The target is a DUF7710 domain-containing protein from Rothia.

Target sequence: MDELYIWVVQGSSASFPSAIFSSREKAVRWIEKYKISGILSKYPLDISIYDWAITQGLFKPKRDDQKTPGFIQSFSTVHIEDSQYVDGVEEG

Starting nanobody (both chains are numbered sequentially): QVQLVETGGGLVQPGGSLRLSCTASGFTFSKHFVTWYRQAPGKQRELVAVIGRRSSYINYTDSVRGRFTISRDNTKNMVYLQMNSLKPEDTAVYYCNVYHLSSWGQGTQVTVSS

In silico complex, binder last:
Amino acid sequence: MDELYIWVVQGSSASFPSAIFSSREKAVRWIEKYKISGILSKYPLDISIYDWAITQGLFKPKRDDQKTPGFIQSFSTVHIEDSQYVDGVEEG
Amino acid sequence: QVQLVETGGGLVQPGGSLRLSCTASGFTFSKHFVTWYRQAPGKQRELVAVIGRRSSYINYTDSVRGRFTISRDNTKNMVYLQMNSLKPEDTAVYYCNVYHLSSWGQGTQVTVSS
């Protein structure tokens, strides 16, 4: 199943993401243009991280507390691809 | 299943040293920035140190710079925090985590007192 992805940028000191792009290249151009420091993350579109992780076989909820709204609404996983930028430059 | 385990905490006198370890299961650290955090009673969890995927990026909060050293061993799937010149204000539960991981380990207690 082919999934659509978006690219989200959250600045190092920010409480919220400031930009979302349809491609990595657009995101990187913006990051370089303004010398952004922050995290660039690849998110699946139209599916929660919780449901995406389950459909990808990356997470299996085993306990009842893993099926509660509180758990689901705060769920994230190491399998979300990300990159760190400092002053517009990707750090390794 | 993805899990992080912190070890190496303990009771130590001011000026002493401890080495914390962070072990991952269910994924490998080599693709992730790893961050150490600490939380003192009644306070918010705060960033202590971060290490990049290939150890080329390392940063520290100002209060520990020069005293703490973060490092990684990808062959053992481990990240370390060497803590020297410990002070009472370093007393906290220490946690490791990676960006996007919403769950936390139990942490390891560090207590610095005379």
């Amino acid at each position: 199943m082919d999934e659509l992805y978006i690219w989200v940028v959250q600045g190092s000191s920010a409480s919220f993401p400031s930009a979302i792009f349809s491609s990595r290249e657009k995101a990187v151009r913006w990051i370089e243009k303004y010398k952004i420091s922050g995290i660039l993350s690849k998110y699946p579109l139209d599916i929660s991280i919780y449901d995406w992780a389950i459909t990808q076989g990356l997470f299996k909820p085993k306990r009842d507390d893993q099926k509660t709204p509180g758990f689901i609404q705060s769920f994230s996983t190491v399998h979300i691809e990300d990159s760190q930028y400092v002053d517009g430059v990707e750090e390794g | 299943q993805v899990q992080l385990v912190e070890t190496g905490g303990g009771l130590v006198q001011p000026g002493g040293s401890l080495r914390l370890s962070c072990t991952a299961s269910g994924f490998t650290f080599s693709k992730h920035f790893v961050t150490w955090y600490r939380q003192a009673p009644g306070k918010q969890r705060e960033l202590v140190a971060v290490i990049g995927r290939r150890s080329s990026y390392i940063n520290y909060t100002d209060s520990v710079r020069g005293r703490f050293t973060i490092s990684r061993d990808n062959t053992k799937n481990m990240v370390y925090l060497q803590m020297n010149s410990l002070k009472p204000e370093d007393t906290a539960v220490y946690y490791c985590n990676v960006y996007h991981l919403s769950s936390w380990g139990q942490g390891t207690q560090v207590t610095v007192s005379s």

All structures and binding changes here are computed rather than measured, and reflect how a structure prediction model judges each variant's interface.

## Variant 1

F27M+G52A+S102R is expected to be a much weaker binder than the starting nanobody, which remains the template, the best design so far. In the template, Phe27 in CDR1 rests against the target's Val78, and Gly52 in CDR2 grazes its Gly92. Ser102 in CDR3 lies against the target's Phe75 and hydrogen-bonds to the Ser76 backbone. Arginine may be too bulky there, but the variant cannot be placed reliably, so the cause is unresolved.

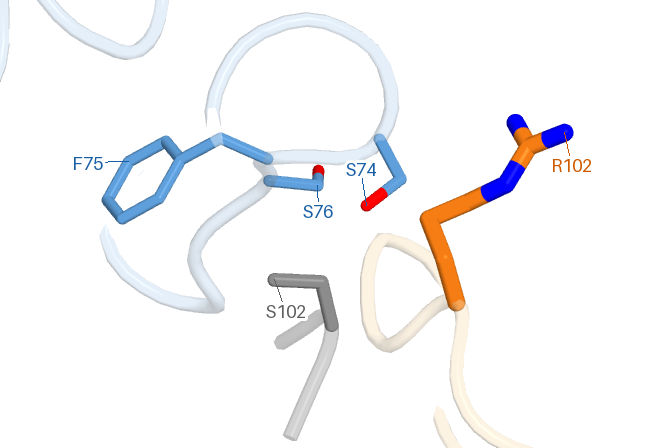
S102R beside target Ser74, Phe75 and Ser76, with the old side chain gray, the new one orange and target residues blue. Only one of the repeated predictions is pictured each time, with dashes for its possible hydrogen bonds; the text goes by what most predictions agree on, which may be fewer bonds.

## Variant 2

G52S alone leaves predicted binding essentially unchanged. The added hydroxyl hydrogen-bonds to the backbone of the target's Gly92, as does the backbone of the binder's Arg54. Meanwhile, the binder's Arg53 loses its salt bridge and hydrogen bond with the target's Asp82. Gains and losses appear to cancel, and the mutation is not kept.

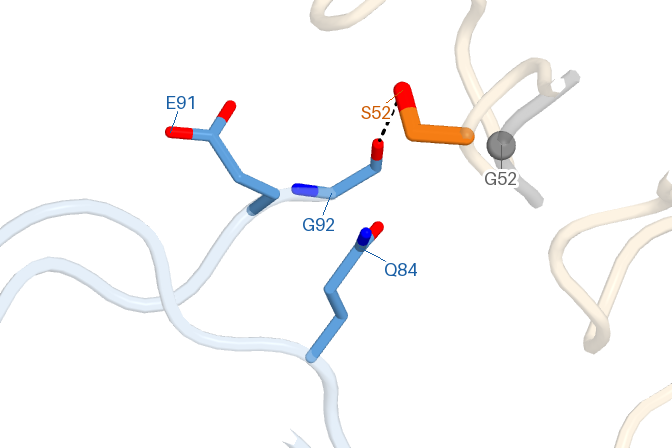
G52S with target Gln84, Glu91 and Gly92.

## Variant 3

With F27Y+Y99R+S102D, the modelled interface deteriorates sharply. The template's Tyr99, in CDR3, lies against the target's Ile39 and Asp82. Arginine might pair with the aspartate but lacks a flat ring to cover the isoleucine, while Asp102 brings a charge to an uncharged patch. These remain possibilities, since no dependable complex emerges.

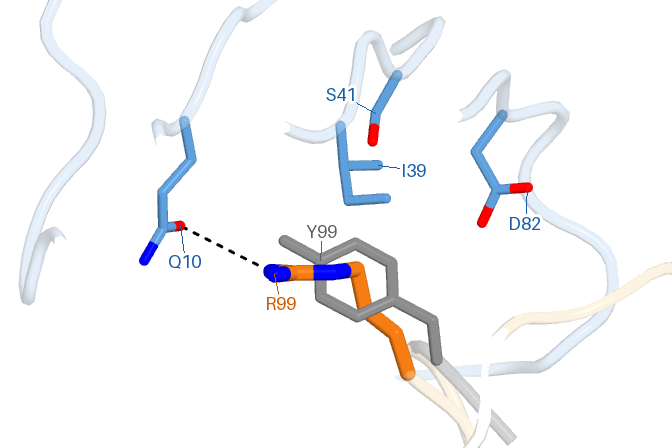
Y99R with target Gln10, Ile39, Ser41 and Asp82.

## Variant 4

Y57I+S102W is predicted to weaken binding. Isoleucine removes the CDR2 ring that touches the target's Glu91, and tryptophan puts the largest side chain where a small hydroxyl meets the target's Ser76 backbone. Crowding is plausible, but the binder's position is too uncertain to show it.

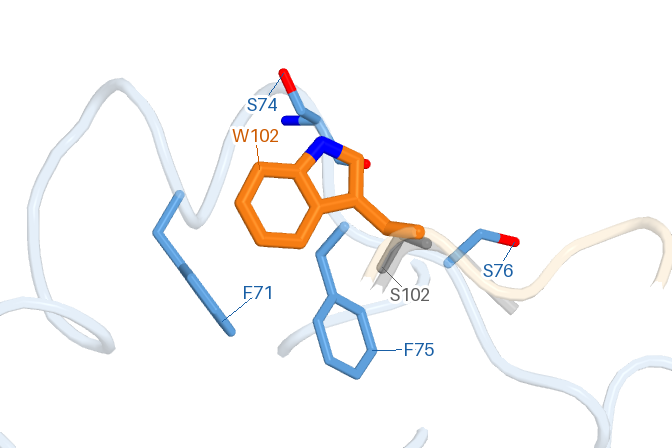
S102W with target Phe71, Ser74, Phe75 and Ser76.

## Variant 5

L101E is expected to be a much stronger binder and becomes the template. Leu101 in CDR3 simply leans on the target's Val78. Glutamate preserves that contact and adds a hydrogen bond to the valine's backbone, while the neighboring Ser102 gains a backbone-to-backbone bond with the target's Ser76. In CDR2, Arg53 gives up its salt bridge to the target's Asp82 and bonds to the Glu91 backbone. The likely benefit is a CDR3 better seated along the target's loop.

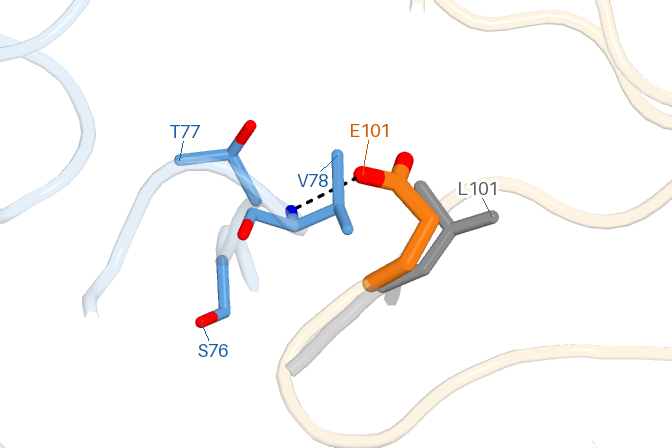
L101E with target Ser76, Thr77 and Val78.

## Variant 6

R54K+S56L makes no appreciable difference to the modelled interface, and the template stands. Lysine keeps both the charge of Arg54 and its contact with the target's Gly92. Leucine cannot reproduce the hydrogen bond from Ser56 to the Gly92 backbone and only brushes that residue, so this bond seems dispensable here.

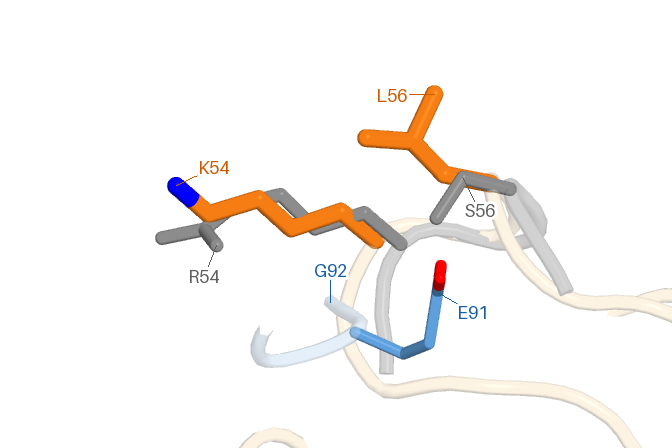
R54K and S56L with target Glu91 and Gly92.

## Variant 7

R54K+S56G+E101L is expected to hurt considerably. Lys54 and Gly56 make only glancing contact with the target's Gly92. The restored Leu101 still touches the target's Val78 but cannot hydrogen-bond to it, and the backbone bond between Ser102 and the target's Ser76 disappears. Since this undoes the gain of variant 5, the reversion is the leading suspect.

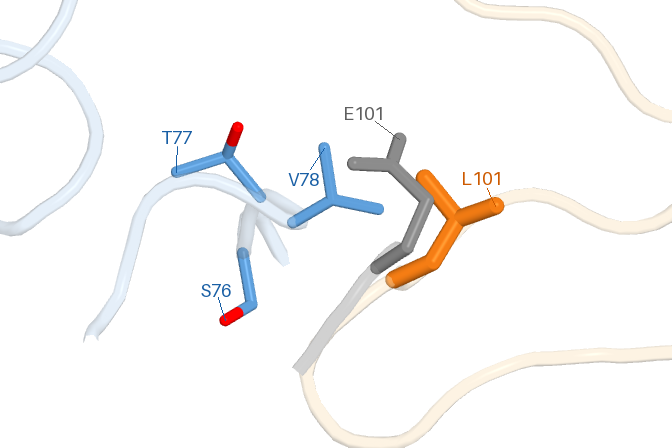
E101L with target Ser76, Thr77 and Val78.

## Variant 8

F27L+F33W+S102V is predicted to weaken binding greatly. Leu27 scarcely reaches the target's Val78. In CDR1, Phe33 touches the target's Gln84 and Glu91, whereas the larger tryptophan retains only Gln84. Val102, lacking a hydroxyl, shifts toward the target's Ser74 and loses all hydrogen bonding to Ser76. Each site gives something up, so no single mutation can be blamed.

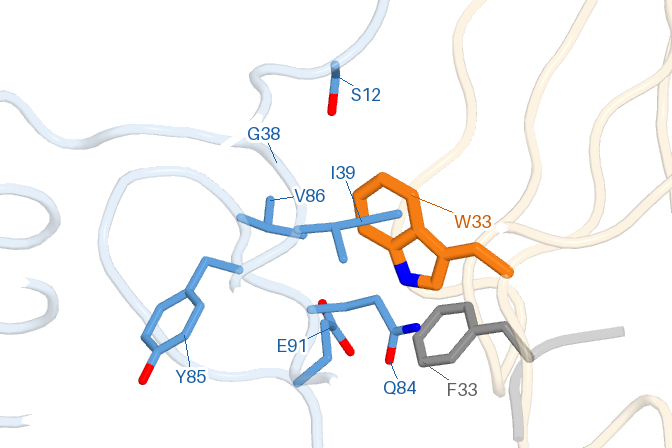
F33W with target Ser12, Gly38, Ile39, Gln84, Tyr85, Val86 and Glu91.

## Variant 9

I58T+E101L is expected to be a far weaker binder. Neither isoleucine nor threonine at CDR2 position 58 makes lasting contact with the target. Leu101 again forfeits the hydrogen bond to the target's Val78, and Ser102 again loses its backbone pairing with Ser76. The same losses beside a different companion mutation strengthen the case for glutamate at 101.

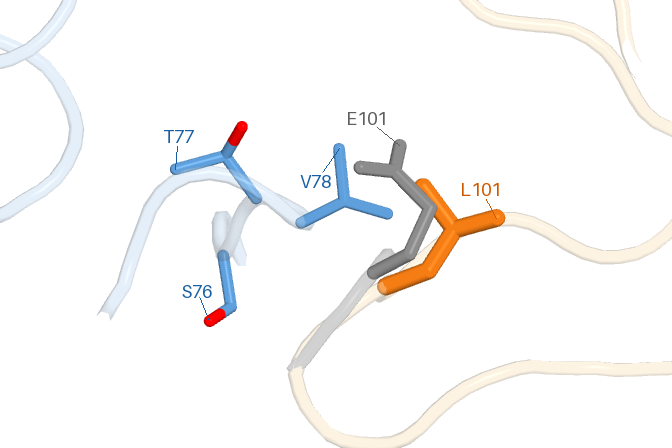
E101L with target Ser76, Thr77 and Val78.

## Variant 10

The modelled interface deteriorates with S102N. Asparagine keeps the backbone pairing with the target's Ser76, but its longer side chain bonds to the backbone of Ser74 instead of Ser76, and contact with Phe75 is lost. This isolated mutation suggests that polarity alone is insufficient: serine's short reach seems to suit the site.

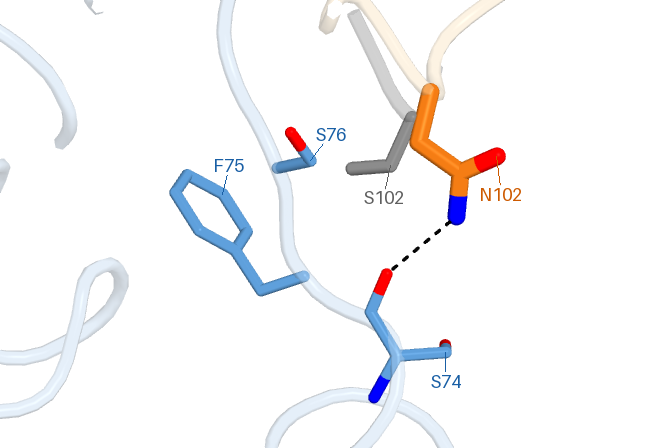
S102N with target Ser74, Phe75 and Ser76.

## Variant 11

F27P+S56L is expected to hurt badly. Proline loses the contact that Phe27 makes with the target's Val78, and its rigid backbone may distort CDR1. Leu56 moves from the target's Gly92 to Glu91, bonding through its own backbone, while Arg53 loses its links to Glu90 and Glu91. Because S56L is tolerated in variant 6, proline is the likelier cause.

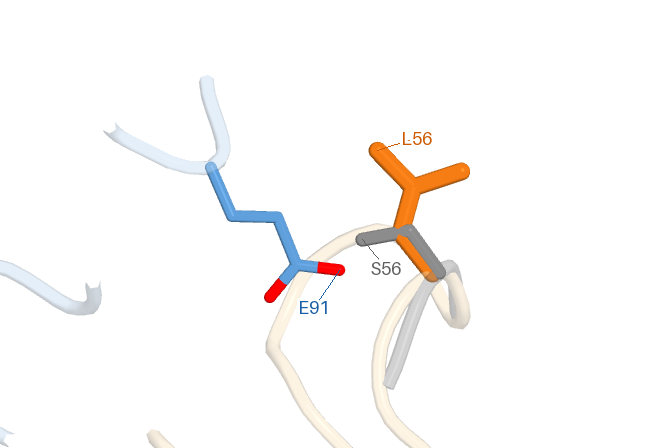
S56L with target Glu91, the old binder laid onto the new pose.

## Variant 12

For F27Y+Y57F+H100R, much weaker binding is predicted. The first two mutations add and remove a ring hydroxyl, while the third replaces a central CDR3 residue. His100 nestles among the target's Tyr43, Ile80 and Asp82, hydrogen-bonds to Ser41, and uses its backbone to bond with Ser76 and Thr77. A long, flexible arginine probably fits this niche poorly, though there is no trustworthy structure to confirm it.

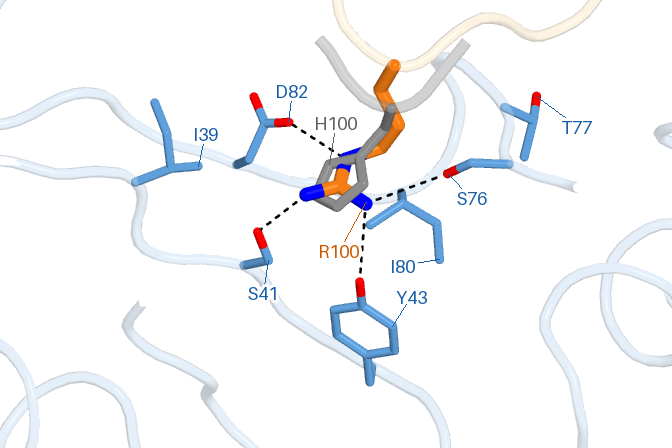
H100R with target Ile39, Ser41, Tyr43, Ser76, Thr77, Ile80 and Asp82.

## Variant 13

F33Q+G52S+S55G is predicted to strengthen binding, and all three mutations enter the template. Where Phe33 only lies against the target, the glutamine amide hydrogen-bonds to Ser12 and Gln84, and the side chain also touches Ile39. Ser52 meets the target's Gln84 and bonds to Glu91. Position 55, previously without a stable contact, joins Arg53 and Arg54 in offering backbone hydrogen bonds to Glu91.

CDR2 thus cradles a target carboxylate, an arrangement that glycine's flexibility may ease. G52S alone is neutral in variant 2, so the gain presumably needs at least one of its companions.

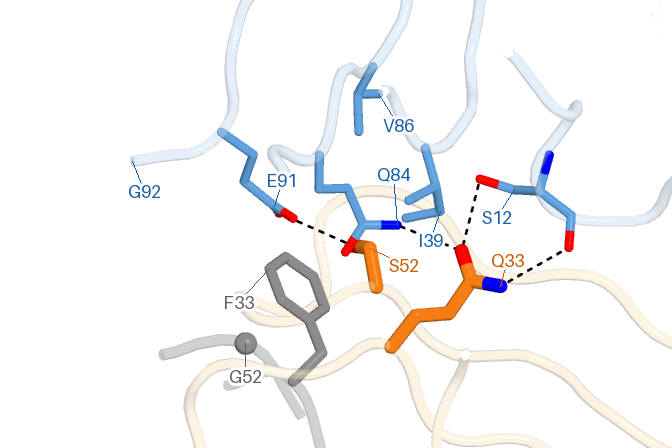
F33Q and G52S with target Ser12, Ile39, Gln84, Val86, Glu91 and Gly92.

## Variant 14

Y99H+E101I is expected to be a weaker binder. Histidine keeps the contacts of Tyr99 with the target's Gln10 and Ile39, but the shorter ring loses the hydrogen bond to Gln10. Isoleucine, like leucine, touches the target's Val78 without bonding to it, and Ser102 again loses its backbone pairing with Ser76. Either loss could matter.

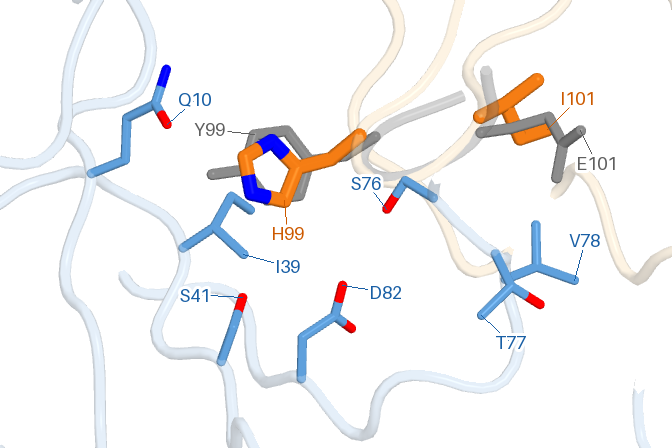
Y99H and E101I with target Gln10, Ile39, Ser41, Ser76, Thr77, Val78 and Asp82.

## Variant 15

With S52L+R53P+R54T, the modelled interface deteriorates. Leu52 has no hydroxyl for the target's Glu91. Pro53 has neither the charge for a salt bridge to Asp82, which the current template makes, nor a backbone NH to donate. Thr54 retains only a contact with Gly92. Much of the CDR2 network is gone, and Gln33 also parts from the target's Ser12.

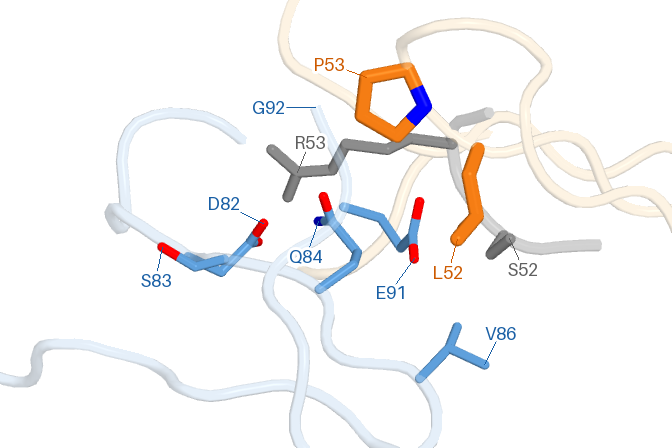
R53P and S52L with target Asp82, Ser83, Gln84, Val86, Glu91 and Gly92.

## Variant 16

S56H is expected to hurt. In the current template, Ser56 bonds to the target's Glu91 through both backbone and side chain. Histidine makes only faint contact, and the neighboring Gly55 loses its bond to Glu91 too. Although the earlier template tolerates leucine here, the rearranged loop seems less able to accommodate bulk.

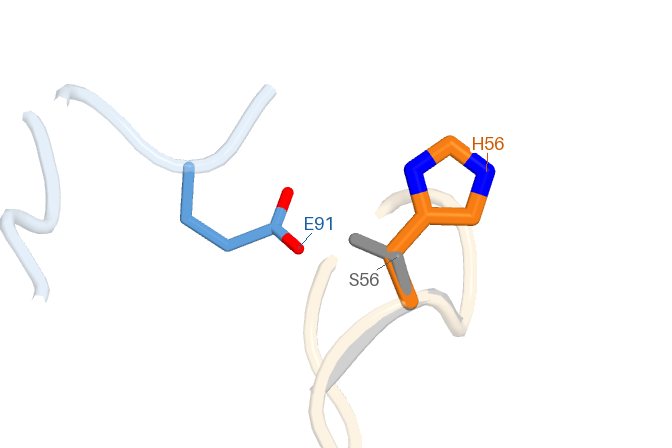
S56H with target Glu91, the old binder laid onto the new pose.

## Variant 17

R53Q+G55K is predicted to weaken binding. Neutral Gln53 gives up arginine's links to the target's Asp82, Gln84 and Glu91. Lys55 loses glycine's backbone bond to Glu91, despite bringing a complementary charge. CDR2 bonds to the target's Gly92 instead, and Gln33 leaves Ser12, suggesting a shifted pose whose new bonds do not repay the old.

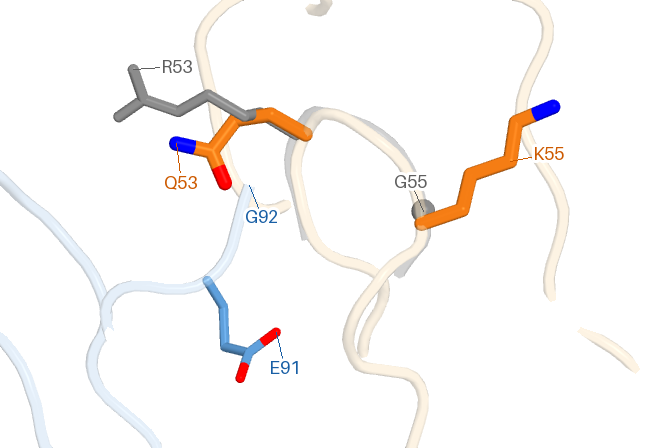
R53Q and G55K with target Glu91 and Gly92, the old binder laid onto the new pose.

## Variant 18

The modelled interface deteriorates markedly with V50D+R53L+N59S, all in CDR2. Asp50 loses valine's light contact with the target's Ser12 and Ser13, and the shorter Ser59 loses asparagine's hydrogen bond to Ser13. Leu53 touches only the target's Gly92. As in both other variants that replace Arg53, Gln33 separates from Ser12, hinting that the arginine helps position the wider interface.

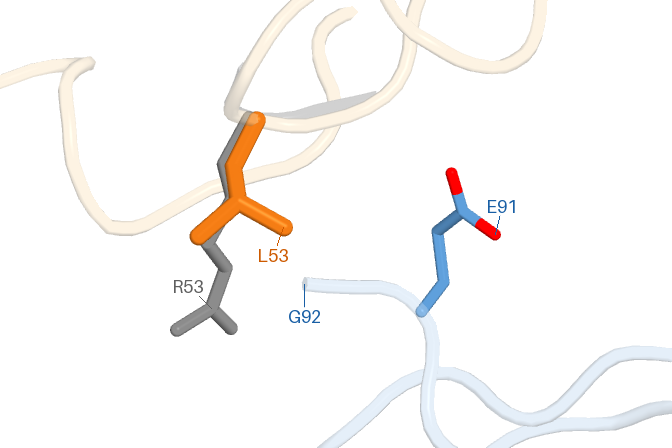
R53L with target Glu91 and Gly92, the old binder laid onto the new pose.

## Variant 19

F27L+S56G is expected to be a stronger binder and becomes the template. Leu27 preserves the nonpolar contact with the target's Val78, and Gly56 keeps the backbone bond to Glu91 without a side chain. Yet Gly55 loses its bond to Glu91, and Glu101 no longer contacts Val78. The contacts do not explain the gain, although glycine may let the turn relax. Each mutation also occurs in an unfavorable combination (variants 7 and 8), which shows how little a group's outcome says about its members.

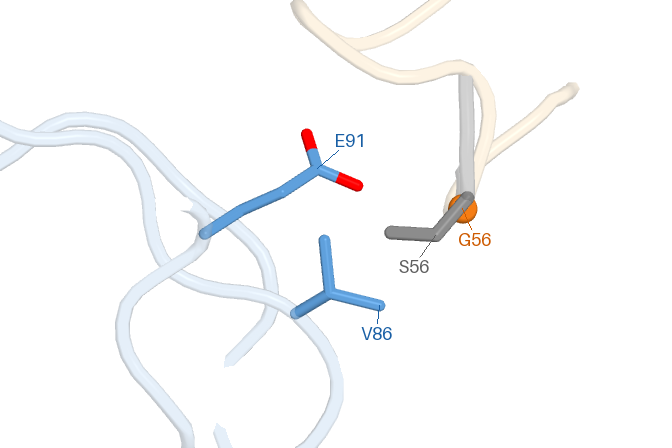
S56G with target Val86 and Glu91.

## What the predictions favor

The best design is variant 19, which carries F27L+F33Q+G52S+S55G+S56G+L101E and is predicted to bind much more strongly than the starting nanobody, with a confidently modelled interface.

Final sequence: QVQLVETGGGLVQPGGSLRLSCTASGLTFSKHQVTWYRQAPGKQRELVAVISRRGGYINYTDSVRGRFTISRDNTKNMVYLQMNSLKPEDTAVYYCNVYHESSWGQGTQVTVSS

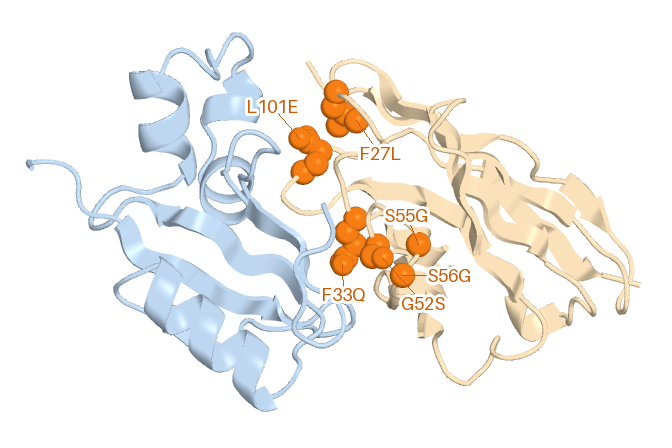
The final complex, with the target pale blue, the binder pale orange and side chains that differ from the start as orange spheres.

The predictions favor a CDR3 fitted closely to the target's loop from Phe75 to Ile80. His100 occupies the niche by the target's Ser41, Tyr43, Ile80 and Asp82, Tyr99 covers Ile39 and bonds to Gln10, and the small Ser102 bonds to Ser76. Glutamate at 101 gives the clearest single predicted gain, though its direct contact is absent from the final model. The target's Val78 is covered by the binder's His32 and a nonpolar side chain at 27.

Across the rest of the interface, the predictions favor hydrogen bonding over bulk. Gln33 links the target's Ser12 and Gln84, while Tyr57 and Asn59 bond to Ser13. Ser52 and the backbone of a glycine-rich CDR2 turn hold the target's Glu91, with Arg53 reaching Asp82 and Arg54 reaching Gly92.

The choices to avoid are larger side chains at 102, histidine at 56 in the rearranged turn, and leucine or isoleucine at 101. Proline at 27 and replacements of Arg53, Tyr99 or His100 also accompany weaker predicted binding, though they are tested only in combination.